Client: The target is bifunctional epoxide hydrolase 2 from Fagales, possibly just one domain of it: MEKIQHSHVEVRGLKLHVAQIGSGDKVVVFLHGFPEIWYTWRHQLIAVANAGYRAIAFDFRGYGLSDQPPEPEKANFNDLVDDVVGLLDSLGINKVVLATKISSPLDLHTA

The starting binder is: GYQYDQISIFDKDGNLRAAATFRYEEGAEPDEPAEEVYNEEAPDLSPEEQKKFDKVVELMKKGRFSDETLLKIVEIVYN

In silico complex, binder last:
């Protein structure tokens, strides 16, 4: 049984915790809701990987095992969107399906 | 409060092809349909891409992101 692998990736000056399983060029990225962390997607990560895709979840800035931003009171949703873009760029991912469960929708169109 | 389920699909160049957002009230029954609150499609979406995205939207209307539903969505997009 393949196990979920953990690492840290530097994005926009912060080290973000990344959980991934599976491989290949067909990628699915899961975005956690707040105040959740990557762990909320643990079952979906395994299911998607077992079906032959690369599955990725991460902890947003200030959550889980990711760095805290230096001024958390000034953070906004644009920082979250920019972090998603930055993470995908750092991992070399362009073709992707993003799946999200949140209490407020993210606007990823400006990226 | 509300929960939002989003799917966003990007091509090999990193361009958004299509996205949809559905919302439901926390505590709603599992069989209650979600409400579509956002839909975006690239202006040059092909007929094949449109057929796939229509199927994705129909799946999102019917429920929440279970393992089975997410796999069906992913398989539609990539196959």
């Amino acid at each position: 049984m393949e196990k979920i692998q953990h690492s840290h990736v530097e994005v926009r000056g912060l080290k973000l915790h990344v959980a991934q399983i599976g491989s290949g060029d067909k990628v699915v990225v899961f975005l956690h809701g707040f105040p959740e962390i990557w762990y909320t997607w643990r079952h979906q990560l395994i299911a998607v990987a077992n079906a032959g895709y690369r599955a990725i979840a991460f902890d947003f800035r200030g959550y889980g095992l990711s760095d805290q931003p230096p001024e958390p009171e000034k953070a906004n949703f644009n920082d979250l969107v920019d972090d998603v873009v930055g993470l995908l760029d750092s991992l070399g991912i362009n073709k992707v399906v993003l799946a999200t469960k949140i209490s407020s929708p993210l606007d990823l169109h400006t990226a | 409060g509300y929960q939002y389920d989003q799917i966003s699909i990007f091509d090999k160049d990193g361009n958004l092809r299509a996205a949809a957002t559905f919302r439901y009230e926390e505590g709603a029954e599992p069989d209650e349909p979600a409400e579509e609150v956002y839909n975006e499609e690239a202006p040059d979406l092909s007929p094949e891409e449109q057929k796939k995205f229509d199927k994705v939207v129909e799946l999102m209307k019917k429920g929440r992101f279970s393992d089975e539903t997410l796999l069906k969505i992913v398989e539609i997009v990539y196959n």

Consultant: All the structures and binding outcomes here are computed predictions, not assay measurements.

Client: The first trial is V74L. Val74, in the binder's second helix, rests against the target's Val28 and Tyr53. Does leucine make this a better or a worse binder?

Consultant: Neither; predicted binding stays comparable. Leu74 keeps both partners and also reaches the target's Val48 and Val97, so this hydrophobic patch seems to accept extra bulk without rewarding it. The starting design remains the reference, the best so far, on which each new edit is made.

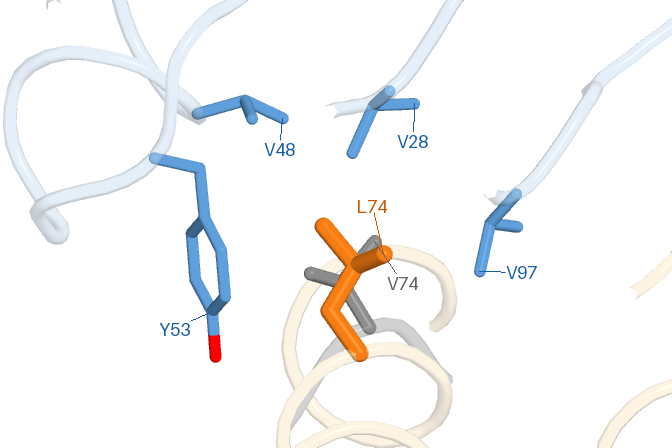
V74L, with the old side chain in gray, the new one in orange, and the target's Val28, Val48, Tyr53 and Val97 in blue. Dashes in these pictures mark polar contacts in a single prediction; the text goes by what most predictions agree on, which may be fewer bonds.

Client: In the same helix, Tyr78 lies against the target's Lys26, Val27, Tyr53, Lys95 and Val97, and hydrogen-bonds to the Val27 backbone. Does Y78R improve recognition?

Consultant: No, predicted recognition worsens sharply, and the edit is dropped. The variant cannot be placed reliably on the target. A flexible, charged arginine is probably a poor substitute for an aromatic ring among these largely nonpolar contacts.

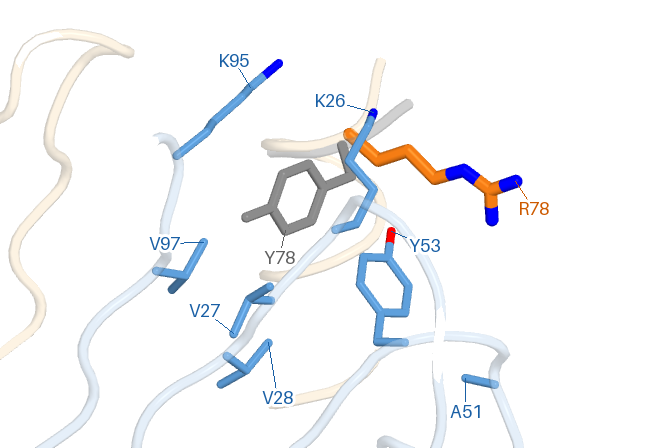
Y78R among the target's Lys26, Val27, Tyr53, Lys95 and Val97.

Client: Next come Q6H and K12E together. Gln6, in the binder's first strand, pairs backbones with the target's Thr100 and hydrogen-bonds to its Leu106 backbone. The binder's loop residue Lys12 only grazes the target's Asn94 and Lys95. What do you predict for engagement?

Consultant: Probably stronger engagement, and both edits enter the reference. His6 keeps the Thr100 pairing but loses the Leu106 bond, while Glu12 settles against Lys95. Replacing a positive charge with a negative one beside that lysine plausibly helps, though this trial cannot separate the edits.

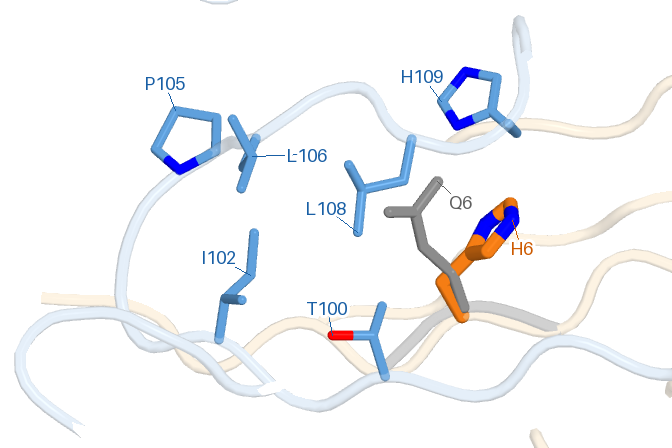
Q6H near the target's Thr100, Pro105 and Leu106.

Client: Ile7, in the binder's first strand, touches the target's Val97 and Ala99. With I7S, would the complex be more or less stable?

Consultant: Much less stable, by prediction, so isoleucine stays. No dependable bound arrangement emerges. Small, polar serine likely removes the hydrophobic packing that supports the paired strands.

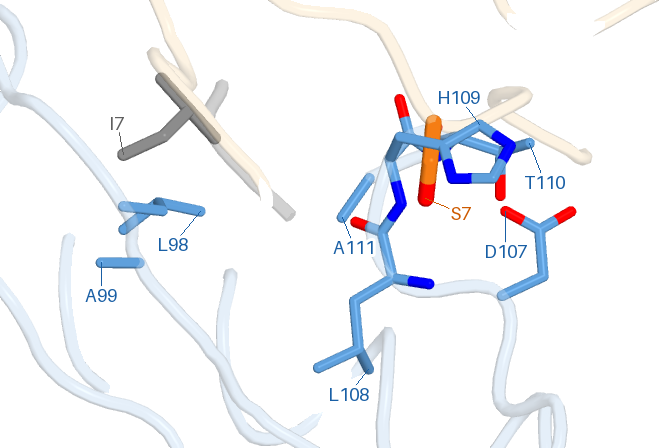
I7S laid onto the reference's pose, near the target's Leu98, Ala99 and Leu108.

Client: The binder's loop residue Asp11 shares a backbone hydrogen bond with the target's Lys95. Is the binder better or worse with D11V?

Consultant: It is predicted to be far worse, with no trustworthy placement, and aspartate is kept. The contact does not explain this, since valine has the same backbone groups. Aspartate often stabilizes turns, so the branched valine may distort the loop.

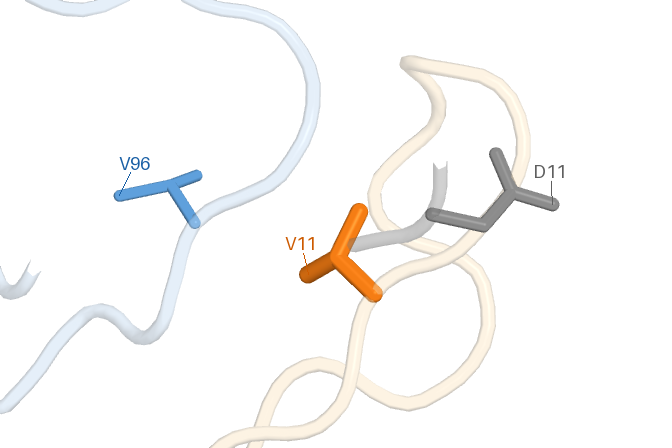
D11V overlaid on the reference's pose, beside the target's Val96.

Client: Back to the binder's Val74, against the target's Val28 and Tyr53. Does V74G confer better recognition?

Consultant: No, computed recognition is much poorer, so valine remains. Gly74 offers only a backbone hydrogen bond to Tyr53, and neighboring helix residues lose contacts too. Glycine probably leaves the hydrophobic patch uncovered and loosens the helix.

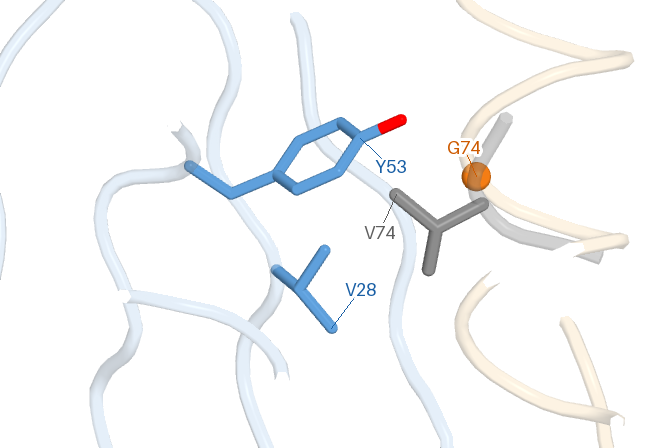
V74G facing the target's Val28 and Tyr53.

Client: Gly14, in a binder loop, just brushes the target's Asn94. What would G14K do to engagement?

Consultant: Probably nothing overall in the prediction, so the reference stands. Lys14 forms a salt bridge with the target's Asp89, hydrogen-bonds to its Ile93 backbone and leans on Asn94. The binder's Asp67 and Tyr78 lose some contacts, which may offset those gains.

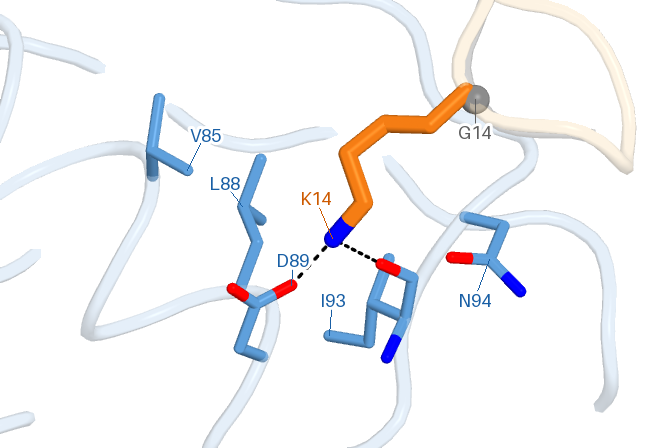
G14K near the target's Asp89, Ile93 and Asn94.

Client: V74L returns, now alongside His6 and Glu12, with the binder's Val74 still touching the target's Val28 and Tyr53. Would this complex be more or less stable?

Consultant: About equally stable, as modelled, and the edit is not kept. Leucine again adds the target's Val48 and Val97, while nearby helix contacts shift. Valine appears to be large enough already.

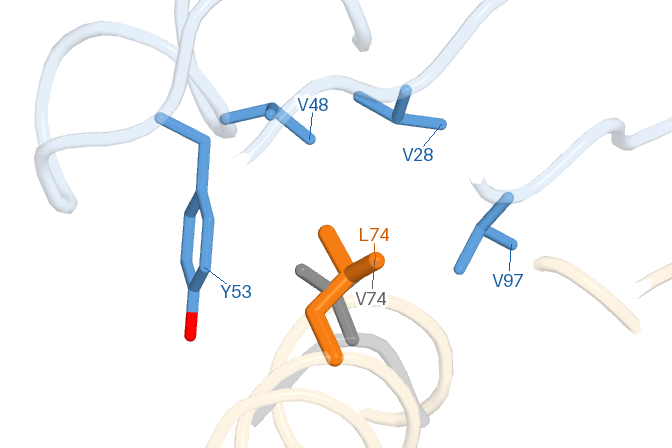
V74L with the target's Val28, Val48, Tyr53 and Val97.

Client: The binder's Gly14 still has only its glancing contact with the target's Asn94. Does G14R give a better or a worse binder?

Consultant: A better one, the prediction says, and it becomes the reference. Like lysine, Arg14 bridges to the target's Asp89, bonds to the Ile93 backbone and lies against Asn94. It also touches the target's Leu88 and hydrogen-bonds to Asn94. Its longer reach and broad guanidinium group may supply what positive charge alone does not.

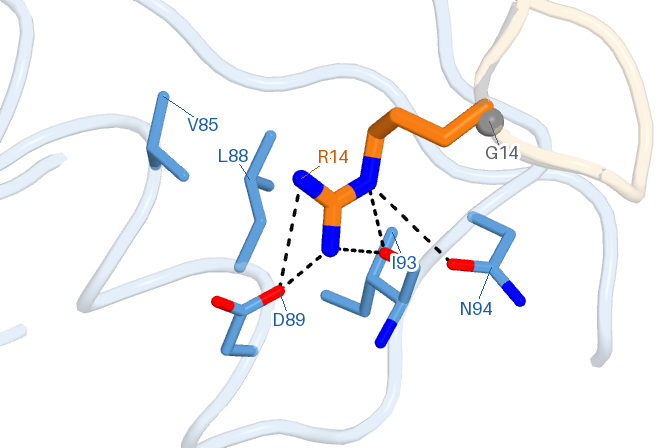
G14R beside the target's Leu88, Asp89, Ile93 and Asn94.

Client: Phe10, in the binder's first strand, pairs backbones with the target's Val96 and covers both Val96 and Leu98. Does F10I improve recognition?

Consultant: No, recognition is expected to fall steeply, and the edit is discarded. Ile10 keeps the same partners, but the adjoining loop loses backbone hydrogen bonds to the target's Asn94 and Lys95. Shape seems to matter here as well as hydrophobicity, and the flat ring may help seat the strand and loop.

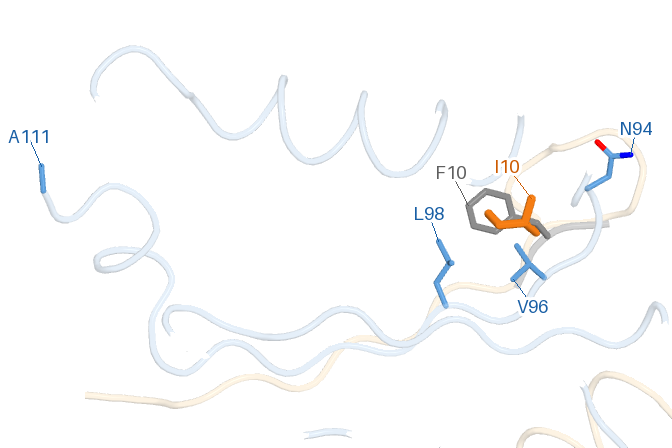
F10I near the target's Asn94, Val96, Leu98 and Ala111.

Client: Its binder neighbor Ile9 makes only faint contact with the target's Val96. What follows for engagement from I9N?

Consultant: Probably far weaker engagement; the prediction finds no convincing complex, and isoleucine stays. So slight a contact cannot account for that. Ile9 may support the binder's own fold, which polar asparagine could disturb.

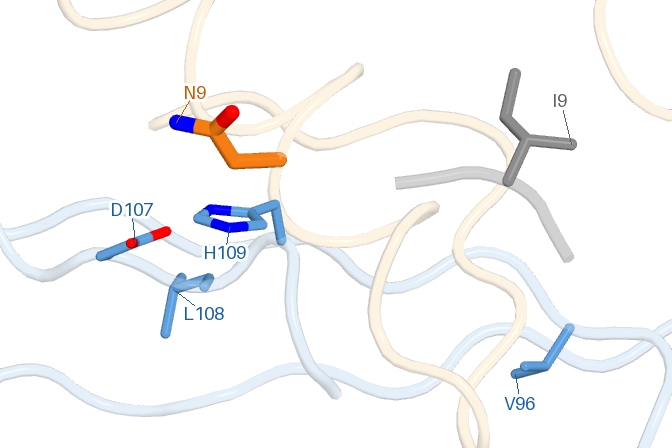
I9N laid onto the reference's pose, with the target's Val96, Asp107, Leu108 and His109.

Client: If F10M replaced the binder's ring over the target's Val96 and Leu98, would the complex be more or less stable?

Consultant: Far less stable in the prediction, so phenylalanine is retained. Met10 holds Val96 but loses Leu98, and the binder's Ile7 loses the target's Val97 and Ala99. A flexible hydrophobic chain apparently replaces the ring no better than a branched one.

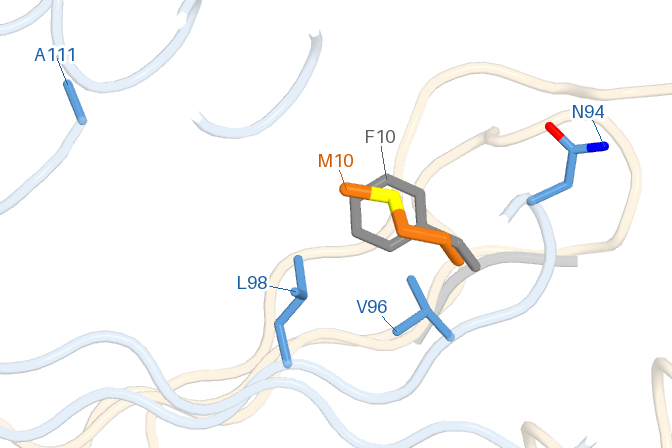
F10M near the target's Val96, Leu98 and Ala111.

Client: Now R14K comes with L45Y. The binder's Arg14 engages the target's Leu88, Asp89, Ile93 and Asn94, while Leu45, in another binder loop, has no lasting target contact. Is that a better or a worse binder?

Consultant: A much worse one, as computed, and neither edit is kept. Lys14 retains Asp89 and Asn94 but loses the Leu88 contact and the hydrogen bonds to Ile93 and Asn94. Tyr45 makes no steady contact either, though it could affect the fold. The loss cannot be assigned to either edit alone.

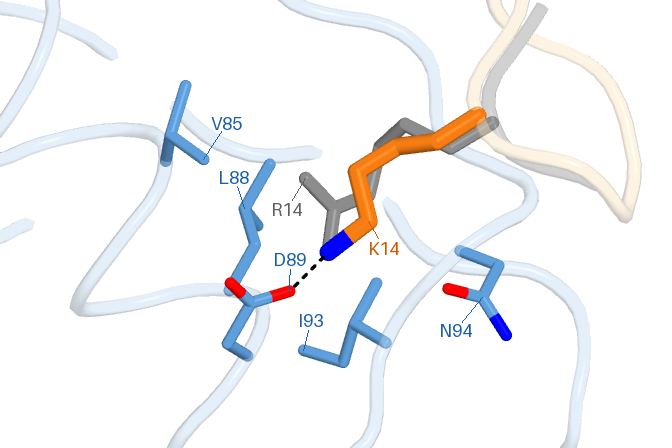
R14K beside the target's Leu88, Asp89, Ile93 and Asn94.

Client: Ser8, in the binder's first strand, pairs backbones with the target's Leu98. Does S8N confer improved recognition?

Consultant: No; predicted recognition is essentially unaffected, and serine stays. Asn8 keeps the pairing and adds packing against Leu98, while the binder's His6 and Ile7 lose some packing. The backbone seems to do the main work at this position.

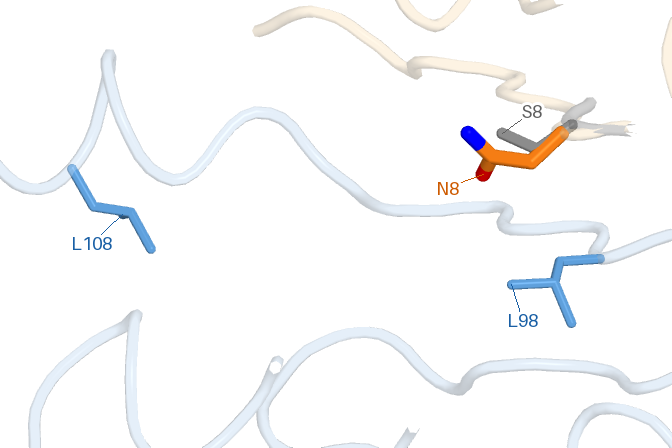
S8N with the target's Leu98 and Leu108.

Client: On that strand, Tyr4 pairs backbones with the target's Ile102 and lies along Ile102, Ser104 and Pro105. What consequence do you predict for Y4E?

Consultant: Probably no change in engagement, so the reference holds. Glu4 keeps the backbone bond, loses the packing and sits near the target's Asp107, another negative charge. That this is tolerated suggests the tyrosine ring contributes little.

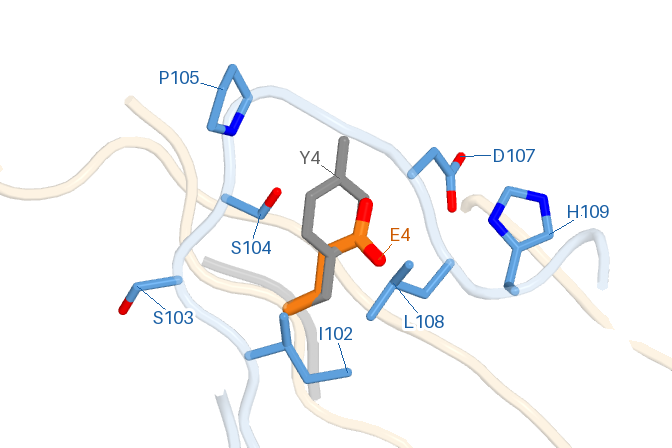
Y4E near the target's Ile102, Ser104, Pro105 and Asp107.

Client: The binder's His6 pairs with and rests against the target's Thr100. If H6Q restored glutamine, would the complex be more or less stable?

Consultant: More stable, according to the prediction, making this the new reference. Gln6 keeps Thr100, regains the hydrogen bond to the target's Leu106 backbone and touches its Pro105. The flexible amide seems to reach that loop better than histidine does. This also suggests that K12E drove the earlier paired gain, although Arg14 has arrived since.

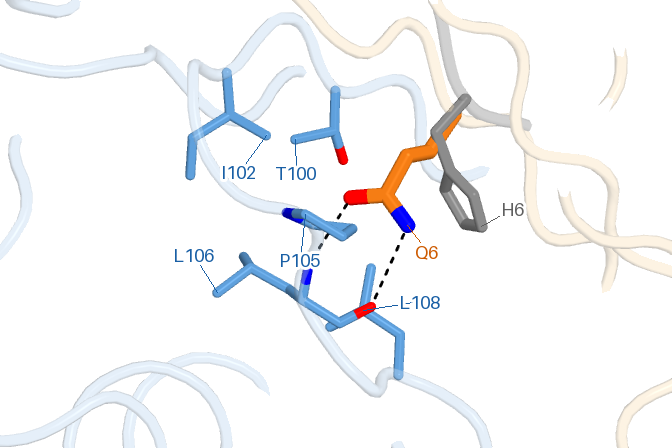
H6Q near the target's Thr100, Pro105 and Leu106.

Client: The binder's Tyr78 still sits among the target's Lys26, Val27, Tyr53, Lys95 and Val97, bonding to the Val27 backbone. Does Y78F make the binder better or worse?

Consultant: Neither; modelled binding is comparable, and tyrosine is kept. Phe78 preserves the packing and gives up the Val27 hydrogen bond. Taken with the arginine trial, this implies that the ring matters more than its hydroxyl.

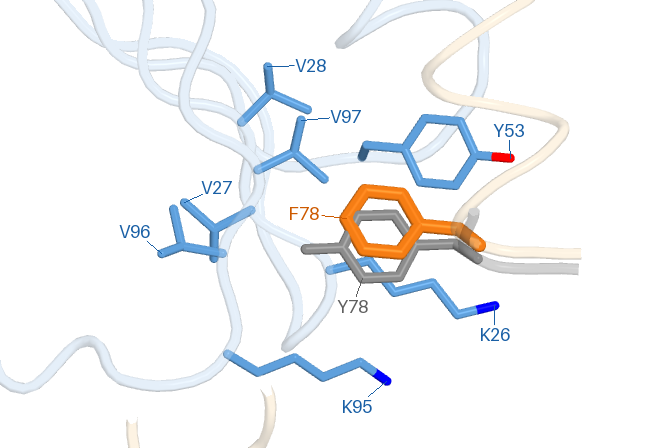
Y78F among the target's Lys26, Val27, Tyr53, Lys95 and Val97.

Client: Which design is best overall?

Consultant: The reference left by H6Q, which is predicted to bind far better than the start and differs from it only by K12E and G14R: GYQYDQISIFDEDRNLRAAATFRYEEGAEPDEPAEEVYNEEAPDLSPEEQKKFDKVVELMKKGRFSDETLLKIVEIVYN

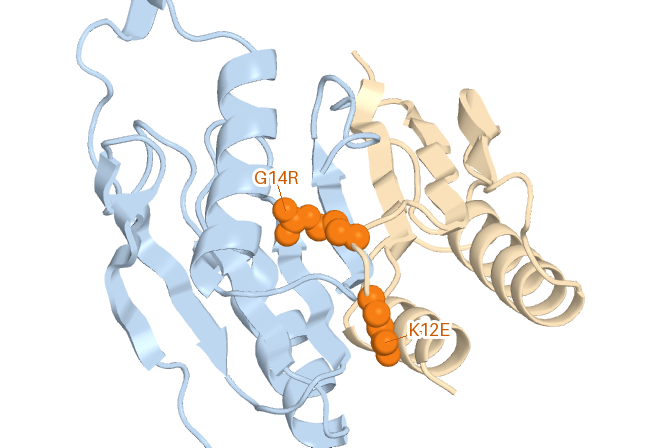
The whole final complex, with the target pale blue, the binder pale orange and the side chains that differ from the start as orange spheres.

Client: So what does this target want from a binder?

Consultant: The predictions favor a binder strand paired with the target's strand from Val96 to Ile102. That binder strand does best with glutamine at 6, hydrophobic isoleucines at 7 and 9, and phenylalanine at 10. Positions 4 and 8 tolerate the substitutions tried, seemingly because they work through the backbone.

In the following binder loop, they favor Asp11, then Glu12, which forms a salt bridge with the target's Lys95 in the final model, and Arg14, which meets the target's Asp89 and adds hydrogen bonds and packing. The binder's second helix wants valine or leucine at 74 and an aromatic ring at 78, against the surface around the target's Tyr53.

They argue against polar replacements at binder positions 7 and 9, isoleucine or methionine at 10, valine at 11, glycine at 74 and arginine at 78. Extra contacts alone do not ensure better predicted binding, and a side chain that hardly meets the target may still be needed.